# Nanobody variants against a charged and nonpolar surface of PH0883

The site posed a problem of mixed chemistry. Acidic and basic side chains lay beside methionines and other nonpolar residues, on a surface made mostly of helices and loops. A binder had to cover the nonpolar parts without stripping water from charges that it left unpaired. The target was PH0883, an iron-sulfur cluster assembly protein of the SufBD family from Pyrococcus horikoshii, and the binder was a 118-residue nanobody.

Target sequence: MLLNGEDGSMTIKINHVKEYEALVEIYKKEGLDTSLFGNRIAAIIISGDKIIGLNSVPGVKIRGEEVENGVKADIEIADNVKLPFPIHLCTGYLRSEGYQKVIFNIKIGKNSIVKFTSHCIFPYAKDFSHEALTSIKVGENSWVSYEDEHIHGEGVRMISKTEIELNKNARYTGKFSLTKHRAKELKLEMIANLGERSVLELESKVKAVKDDSVEVREVAYLKGAYSRANLKSTVIAFDEARANVVNEAYGFGDYAKGHVECHEIVKGNADVQTVPLLRVKNDKAELTHEASIGRINEAQLMQLMAKGLTDEEATELIIRGLLGEY

Starting nanobody: EVQLVESGGGLVQPGGSLTLSCAASGFTFSKYILGWYRQAPGKKRELVAGITQGGTTVYMDSVEGRFTISRDNAKNSVYLQMNSLRAEDTAVYYCAAKIFWARNWDYWGQGTLVTVSS

Backbone model:
Amino acid sequence: MLLNGEDGSMTIKINHVKEYEALVEIYKKEGLDTSLFGNRIAAIIISGDKIIGLNSVPGVKIRGEEVENGVKADIEIADNVKLPFPIHLCTGYLRSEGYQKVIFNIKIGKNSIVKFTSHCIFPYAKDFSHEALTSIKVGENSWVSYEDEHIHGEGVRMISKTEIELNKNARYTGKFSLTKHRAKELKLEMIANLGERSVLELESKVKAVKDDSVEVREVAYLKGAYSRANLKSTVIAFDEARANVVNEAYGFGDYAKGHVECHEIVKGNADVQTVPLLRVKNDKAELTHEASIGRINEAQLMQLMAKGLTDEEATELIIRGLLGEY
Amino acid sequence: EVQLVESGGGLVQPGGSLTLSCAASGFTFSKYILGWYRQAPGKKRELVAGITQGGTTVYMDSVEGRFTISRDNAKNSVYLQMNSLRAEDTAVYYCAAKIFWARNWDYWGQGTLVTVSS
């Protein structure tokens, strides 16, 4: 079913008001930004295979289609659009079991500045598979920011694939975060093609605990002259978790510049492998790599506990120090 | 069946010394971090001293230089040598053990009372 917000107001289906309100309460409980449900926010709100909220604003056209086991959405931003508020993509699943597939096709016109805030909200999931396919095409001279933070229950199996195309002078900044909730089984893949003078910045942060299995692959093809990419991956792994992170950069364009940054923090018997793959295909391209691996030190942990901190508090403080985050 | 049994508590004058002992059984002692906690009446339990698997020691600020923690893996025992005792050291002292990666202390003893009074 296709819905439009004709007057810039959020359209909520009558049969889904309780489900919509449940999502809002989850945002409050988790400290997420509830202003994203406001009237001036272009948004698509998904729960299961239903579109339960939809709003378009001037310069942003959102069309959604309910399909078997999910939703397909086309999001178009016109040329010369500079939005004061983010576009909200909310993907919810409030049952304990099942499967959901979501497809986003996003096209940004020329000379536009937009921010996307995306949340996947699966708080009660015990046996749930989620598949996400996202295509993002950024027009010339446009600047896109895409932030993605997830709320998961204990039994989510997620596969997410994102393709990004950057035209001349386009800029894309992407952030993914799953650190406060269980990863369980997570496979992320992001592939970006960079045109002339385009800029890509990707940051992913994942915490894996218990027996979690995490795979992350971020790829930048620096095809255009003077294109730049910065890929940063952070993995925090506890217990018996396994994580494999591959960051790839391919330098094709004249004076292309790429940097890959991999950070690991390990406590316990977790097994984390991070692999940078840098391929310079042009004598004038420059690719660099930085990696750090930190293990939580027993003595440092105990010293903080002797100053009155719990194990959890001391662990978090050490992690912040190792990451340089304040 | 896991046990941590403290001994060596008692009444002592200010400036005096005591040695606390904790005998462990039922787990692989050498793989655990050991610690001594204390709890005075009306106060929260606090970590007094700890010793890692490798023998590195840590102390709370108020006891550093006066107390010494040690372990003997052959005897499955951890010790707390308490010197230059002060009235504020009066508390029930507890032996505790944890695996490094655990979020909480796995095992606790029943406690032994130390009273420092003139």

All structures and effects on binding were computed, not measured, and reflect a structure prediction model's assessment of the interface. Residues were numbered sequentially along each chain, without an antibody numbering scheme. Every substitution was made in the nanobody, on the best design so far, called the parent sequence. The model could not place the starting nanobody on the target with confidence.

## 1. F100H

With F100H in CDR3, predicted affinity fell. Histidine kept a ring at this position but made it smaller and more polar. Neither version had a reliable placement, so contacts could not explain the decline. The starting nanobody remained the parent sequence.

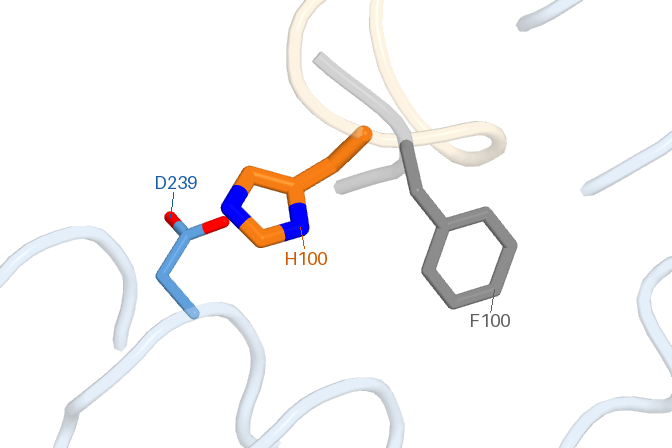
F100H near target D239, with the old binder laid onto the new pose; close-ups show the old side chain in gray, the new one in orange and target residues in blue. Each close-up shows one of several predicted models, with close polar atoms joined by dashes; a bond that most other predictions lack is treated as absent in the text.

## 2. K98Y and F100A

The design carrying K98Y and F100A, both in CDR3, was predicted to bind worse. It traded a positive charge for a ring at one position and removed a ring at the other. Its placement stayed uncertain, leaving no contacts to interpret, and both substitutions were dropped.

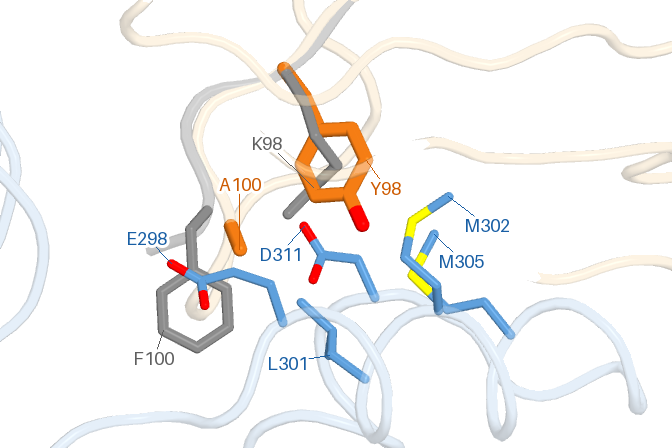
K98Y and F100A near target E298, L301, M302, M305 and D311, with the old binder laid onto the new pose.

## 3. V58Q and Y59N

In CDR2, V58Q and Y59N made the nanobody less likely to bind, by the model. Polar amides replaced a branched nonpolar side chain and an aromatic ring. Without a dependable pose the cause remained unclear, and the parent sequence was unchanged.

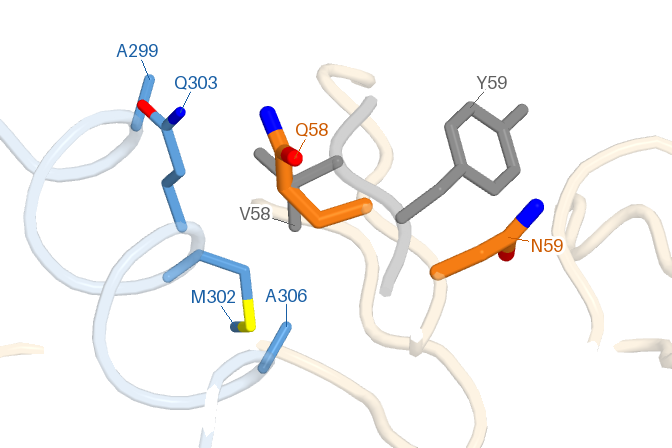
V58Q and Y59N with target A299, M302, Q303 and A306.

## 4. Q53R and F100W

Q53R in CDR2 was combined with F100W in CDR3, and predicted affinity rose sharply. The model now settled on a pose. Binder R53 formed a salt bridge and a backbone hydrogen bond with target E298, while binder W100 lay against target K267, G268, I296, E298 and L301.

Arginine supplied a positive charge that glutamine lacked, and tryptophan's larger ring system probably covered more of the patch than phenylalanine could. Their separate shares were unknown. Both entered the parent sequence.

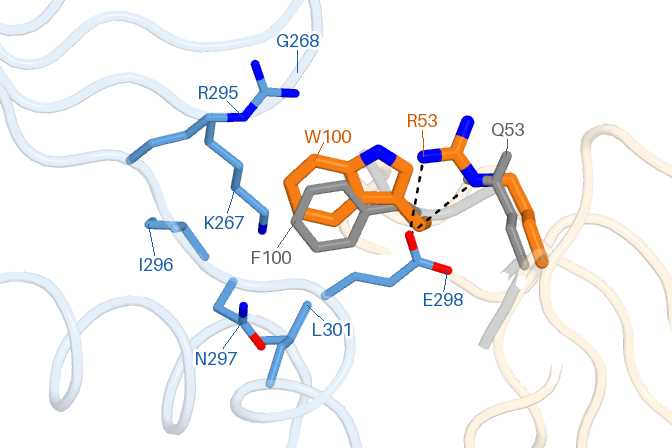
Q53R and F100W with target residues including K267, G268, I296, E298 and L301.

## 5. I33M

I33M in CDR1 left predicted affinity about the same. Methionine rested against target E298 and M302, as isoleucine had. Elsewhere, binder R53 gained packing against target E298, and binder W101 lost its contact with target D239. The two nonpolar side chains appeared to do much the same job, and the parent sequence kept I33.

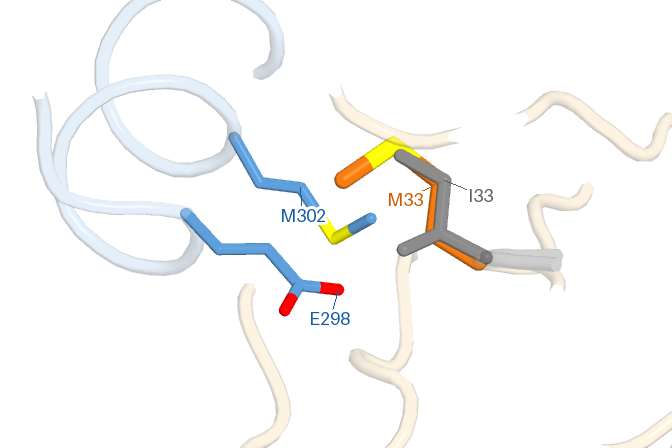
I33M beside target E298 and M302.

## 6. R53Q and V58R

After the CDR2 substitutions R53Q and V58R, the nanobody was predicted to bind far more weakly. In the parent sequence, R53 had paired with target E298, and V58 had sat against target M302, Q303 and A306. The new design could not be placed reliably.

Glutamine could not form the salt bridge, and a long, charged arginine may have fitted poorly where valine had been. Either could have caused the loss, and neither was kept.

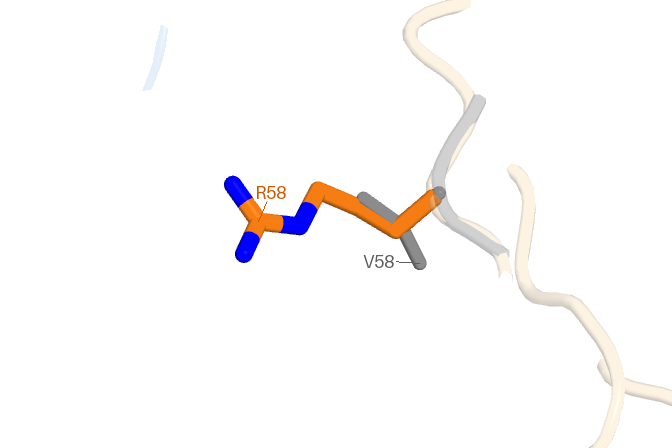
V58R, with the old binder laid onto the new pose and no target residue near enough to draw.

## 7. W100G

Predicted affinity fell steeply with W100G alone. Glycine removed the entire CDR3 side chain that had reached from target K267 and G268 to I296, E298 and L301, and the pose became uncertain. Binder R53 was still present, which suggested that its charge pairing could not hold the modelled interface without a substantial side chain at position 100. W100 stayed.

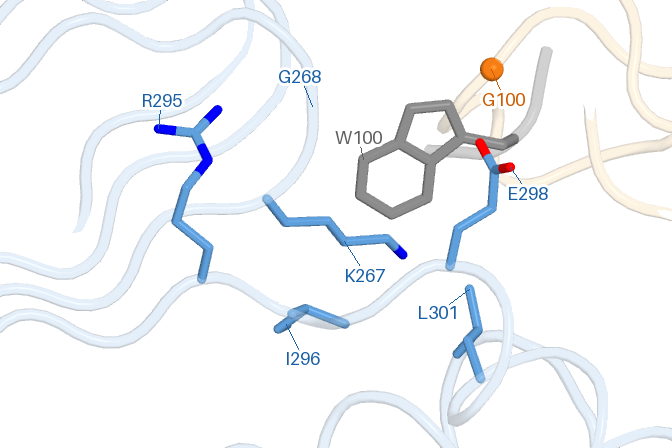
W100G with target K267, G268, R295, I296, E298 and L301.

## 8. W101Y and R103P

With W101Y and R103P in CDR3, the design was predicted to bind more tightly. Binder Y101 preserved tryptophan's packing against target D239, K267 and G268 and its backbone hydrogen bond to K267. It also added a hydrogen bond to target E240. Binder R103 had only grazed target D311, and P103 made similarly light contact with D311 and E312.

Tyrosine's hydroxyl suited an acidic neighbour, while proline may have stiffened the loop. The gain belonged to the pair, and both were carried forward.

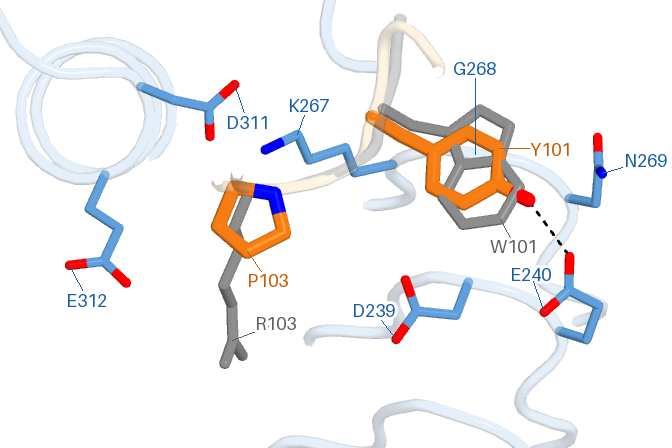
W101Y and R103P with target residues including D239, E240, K267, D311 and E312.

## 9. Y101V and P103R

Together, Y101V and P103R were expected to reduce affinity greatly. No reliable pose remained. Valine lacked both the ring that had met target D239, K267 and G268 and a hydroxyl to offer target E240. Binder position 103 had made only marginal contact, and arginine there had allowed a defined pose in design 4. Valine was therefore the likelier cause, although it was not tested alone. The parent sequence was retained.

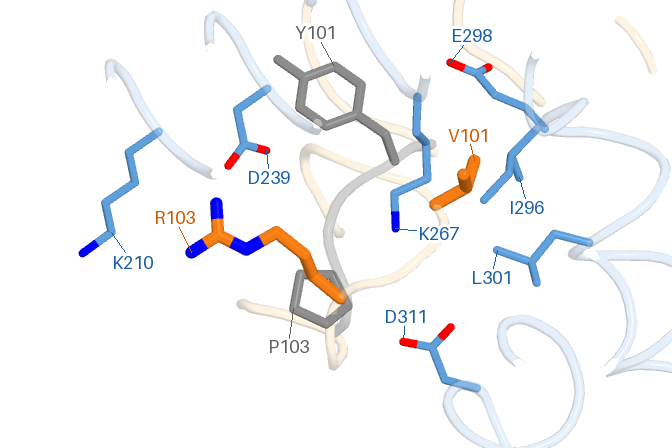
Y101V and P103R with target residues including D239, K267, E298 and D311.

## 10. R53W and P103R

The design pairing R53W in CDR2 with P103R in CDR3 was predicted to bind far worse. The model again lost confidence in the placement. Tryptophan put a bulky neutral ring where arginine had paired with target E298, a plausible cost. However, this design and design 9 both removed binder P103, so a role for the proline could not be excluded. Both substitutions were discarded.

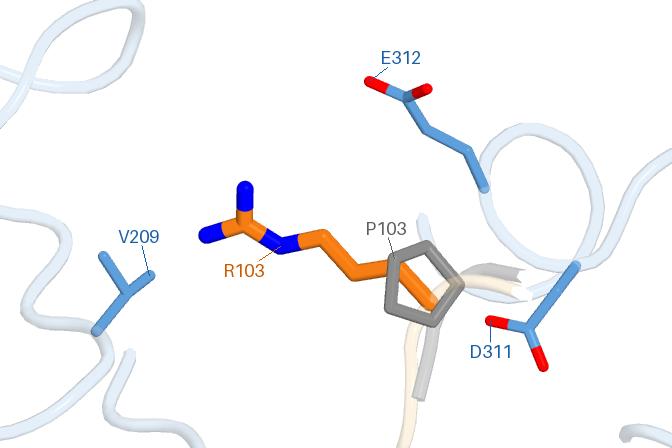
P103R with target V209, D311 and E312.

## 11. I33T and A102R

I33T in CDR1 and A102R in CDR3 raised predicted affinity. Binder I33 had packed against target E298 and M302, whereas T33 kept the M302 contact and hydrogen-bonded to E298. Binder A102 had scarcely reached target D311, whereas R102 formed a salt bridge with target E240. Elsewhere, binder R53 and W105 gained packing against target E298 and M302, respectively, and binder K98 lost its packing against target M305.

Each substitution gave a target carboxylate a polar partner, which may have explained their joint benefit. This design became the parent sequence.

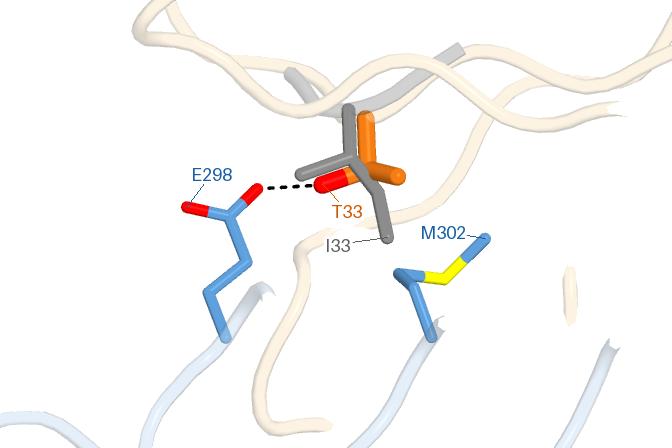
I33T beside target E298 and M302.

## 12. Y101Q

The single CDR3 substitution Y101Q made binding less likely, by the model. Glutamine kept only the contact with target G268, losing the packing against D239 and K267 and the hydrogen bonds to E240 and K267. Neighbouring binder W100 also lost contact with target K267. Polarity alone seemed insufficient here, since the wider packing had appeared with the rings of tryptophan and tyrosine. Y101 was kept.

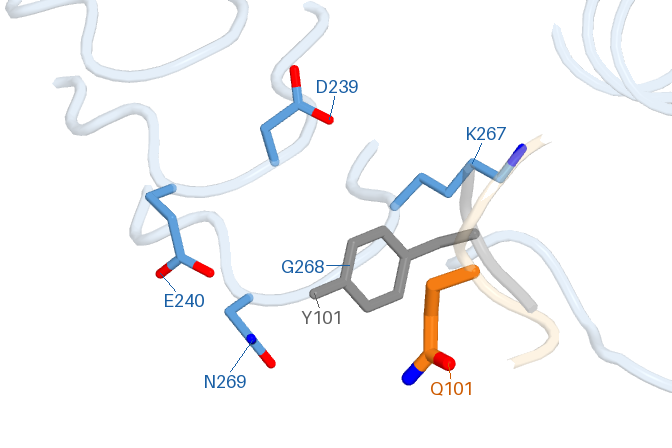
Y101Q with target D239, E240, K267, G268 and N269.

## 13. G50Y and W100N

When G50Y in CDR2 accompanied W100N in CDR3, predicted affinity fell a long way. The pose was no longer dependable. Small, polar asparagine was unlikely to replace tryptophan's broad contact with target K267, G268, I296, E298 and L301, in keeping with design 7. Tyrosine may also have crowded the spot where binder G50 had just brushed target M302. Neither substitution was adopted.

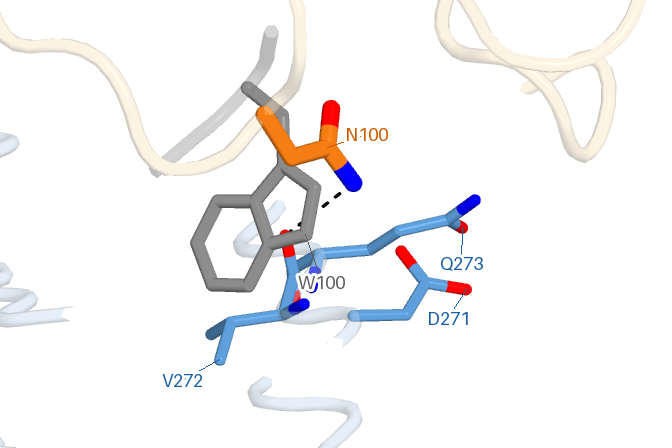
W100N with target D271, V272 and Q273, with the old binder laid onto the new pose.

## 14. T33N and V58S

T33N in CDR1 and V58S in CDR2 gave a design predicted to bind much more weakly. It had no trustworthy placement. Asparagine could still form hydrogen bonds, but perhaps not with the geometry that let threonine engage both target E298 and M302. Serine offered less nonpolar surface than valine to target M302, Q303 and A306. The two effects were not separated, and the parent sequence stood.

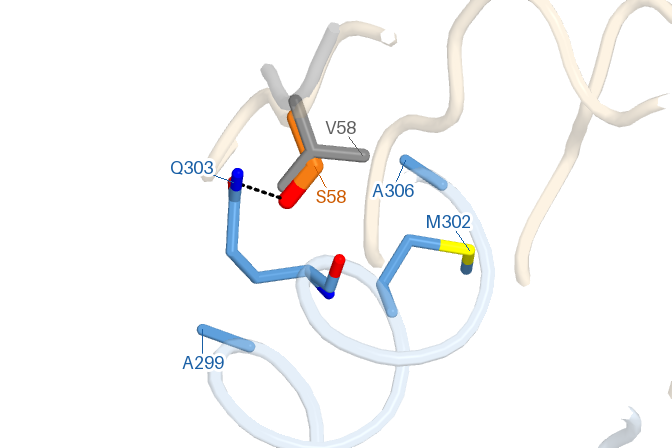
V58S with target A299, M302, Q303 and A306.

## The highest-ranked design

Design 11 ranked best overall. It differed from the start by I33T, Q53R, F100W, W101Y, A102R and R103P, and was predicted to bind far better, although confidence in its interface was only moderate.

Final sequence: EVQLVESGGGLVQPGGSLTLSCAASGFTFSKYTLGWYRQAPGKKRELVAGITRGGTTVYMDSVEGRFTISRDNAKNSVYLQMNSLRAEDTAVYYCAAKIWYRPNWDYWGQGTLVTVSS

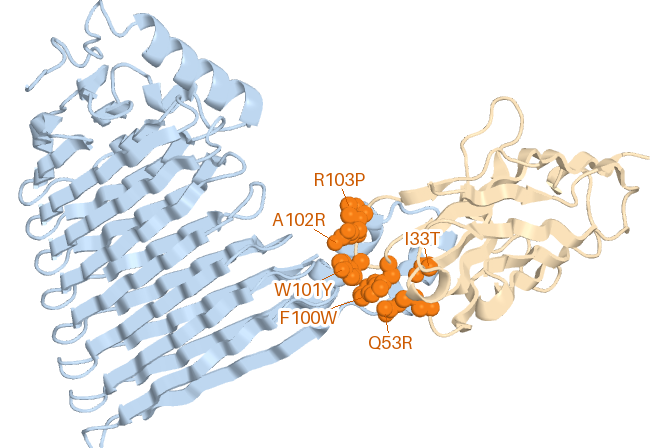
The whole final complex, with the target in pale blue, the nanobody in pale orange and side chains that differ from the start as orange spheres.

## What this target wanted from a binder

The predictions favored two adjacent aromatic residues in CDR3, each supported by a single substitution. Binder W100 covered the patch around target I296 and L301, and binder Y101 combined ring packing near target K267 with a hydrogen bond to target E240.

They also favored partners for the target's acids, though this evidence came from paired substitutions: arginine at binder position 53 and threonine at 33 for target E298, and arginine at 102 for target E240. The best design had a compact nonpolar valine at 58 and proline at 103. Its modelled interface further included salt bridges from binder D61 and K98 to target K307 and D311, and packing by binder L47, T52, T56 and W105 along the helical surface, none tested in isolation.

The predictions argued against smaller or more polar residues at binder position 100 and against losing the ring at 101. Less directly, they disfavored removing the positive charge at 53 or placing a polar or charged side chain at 58.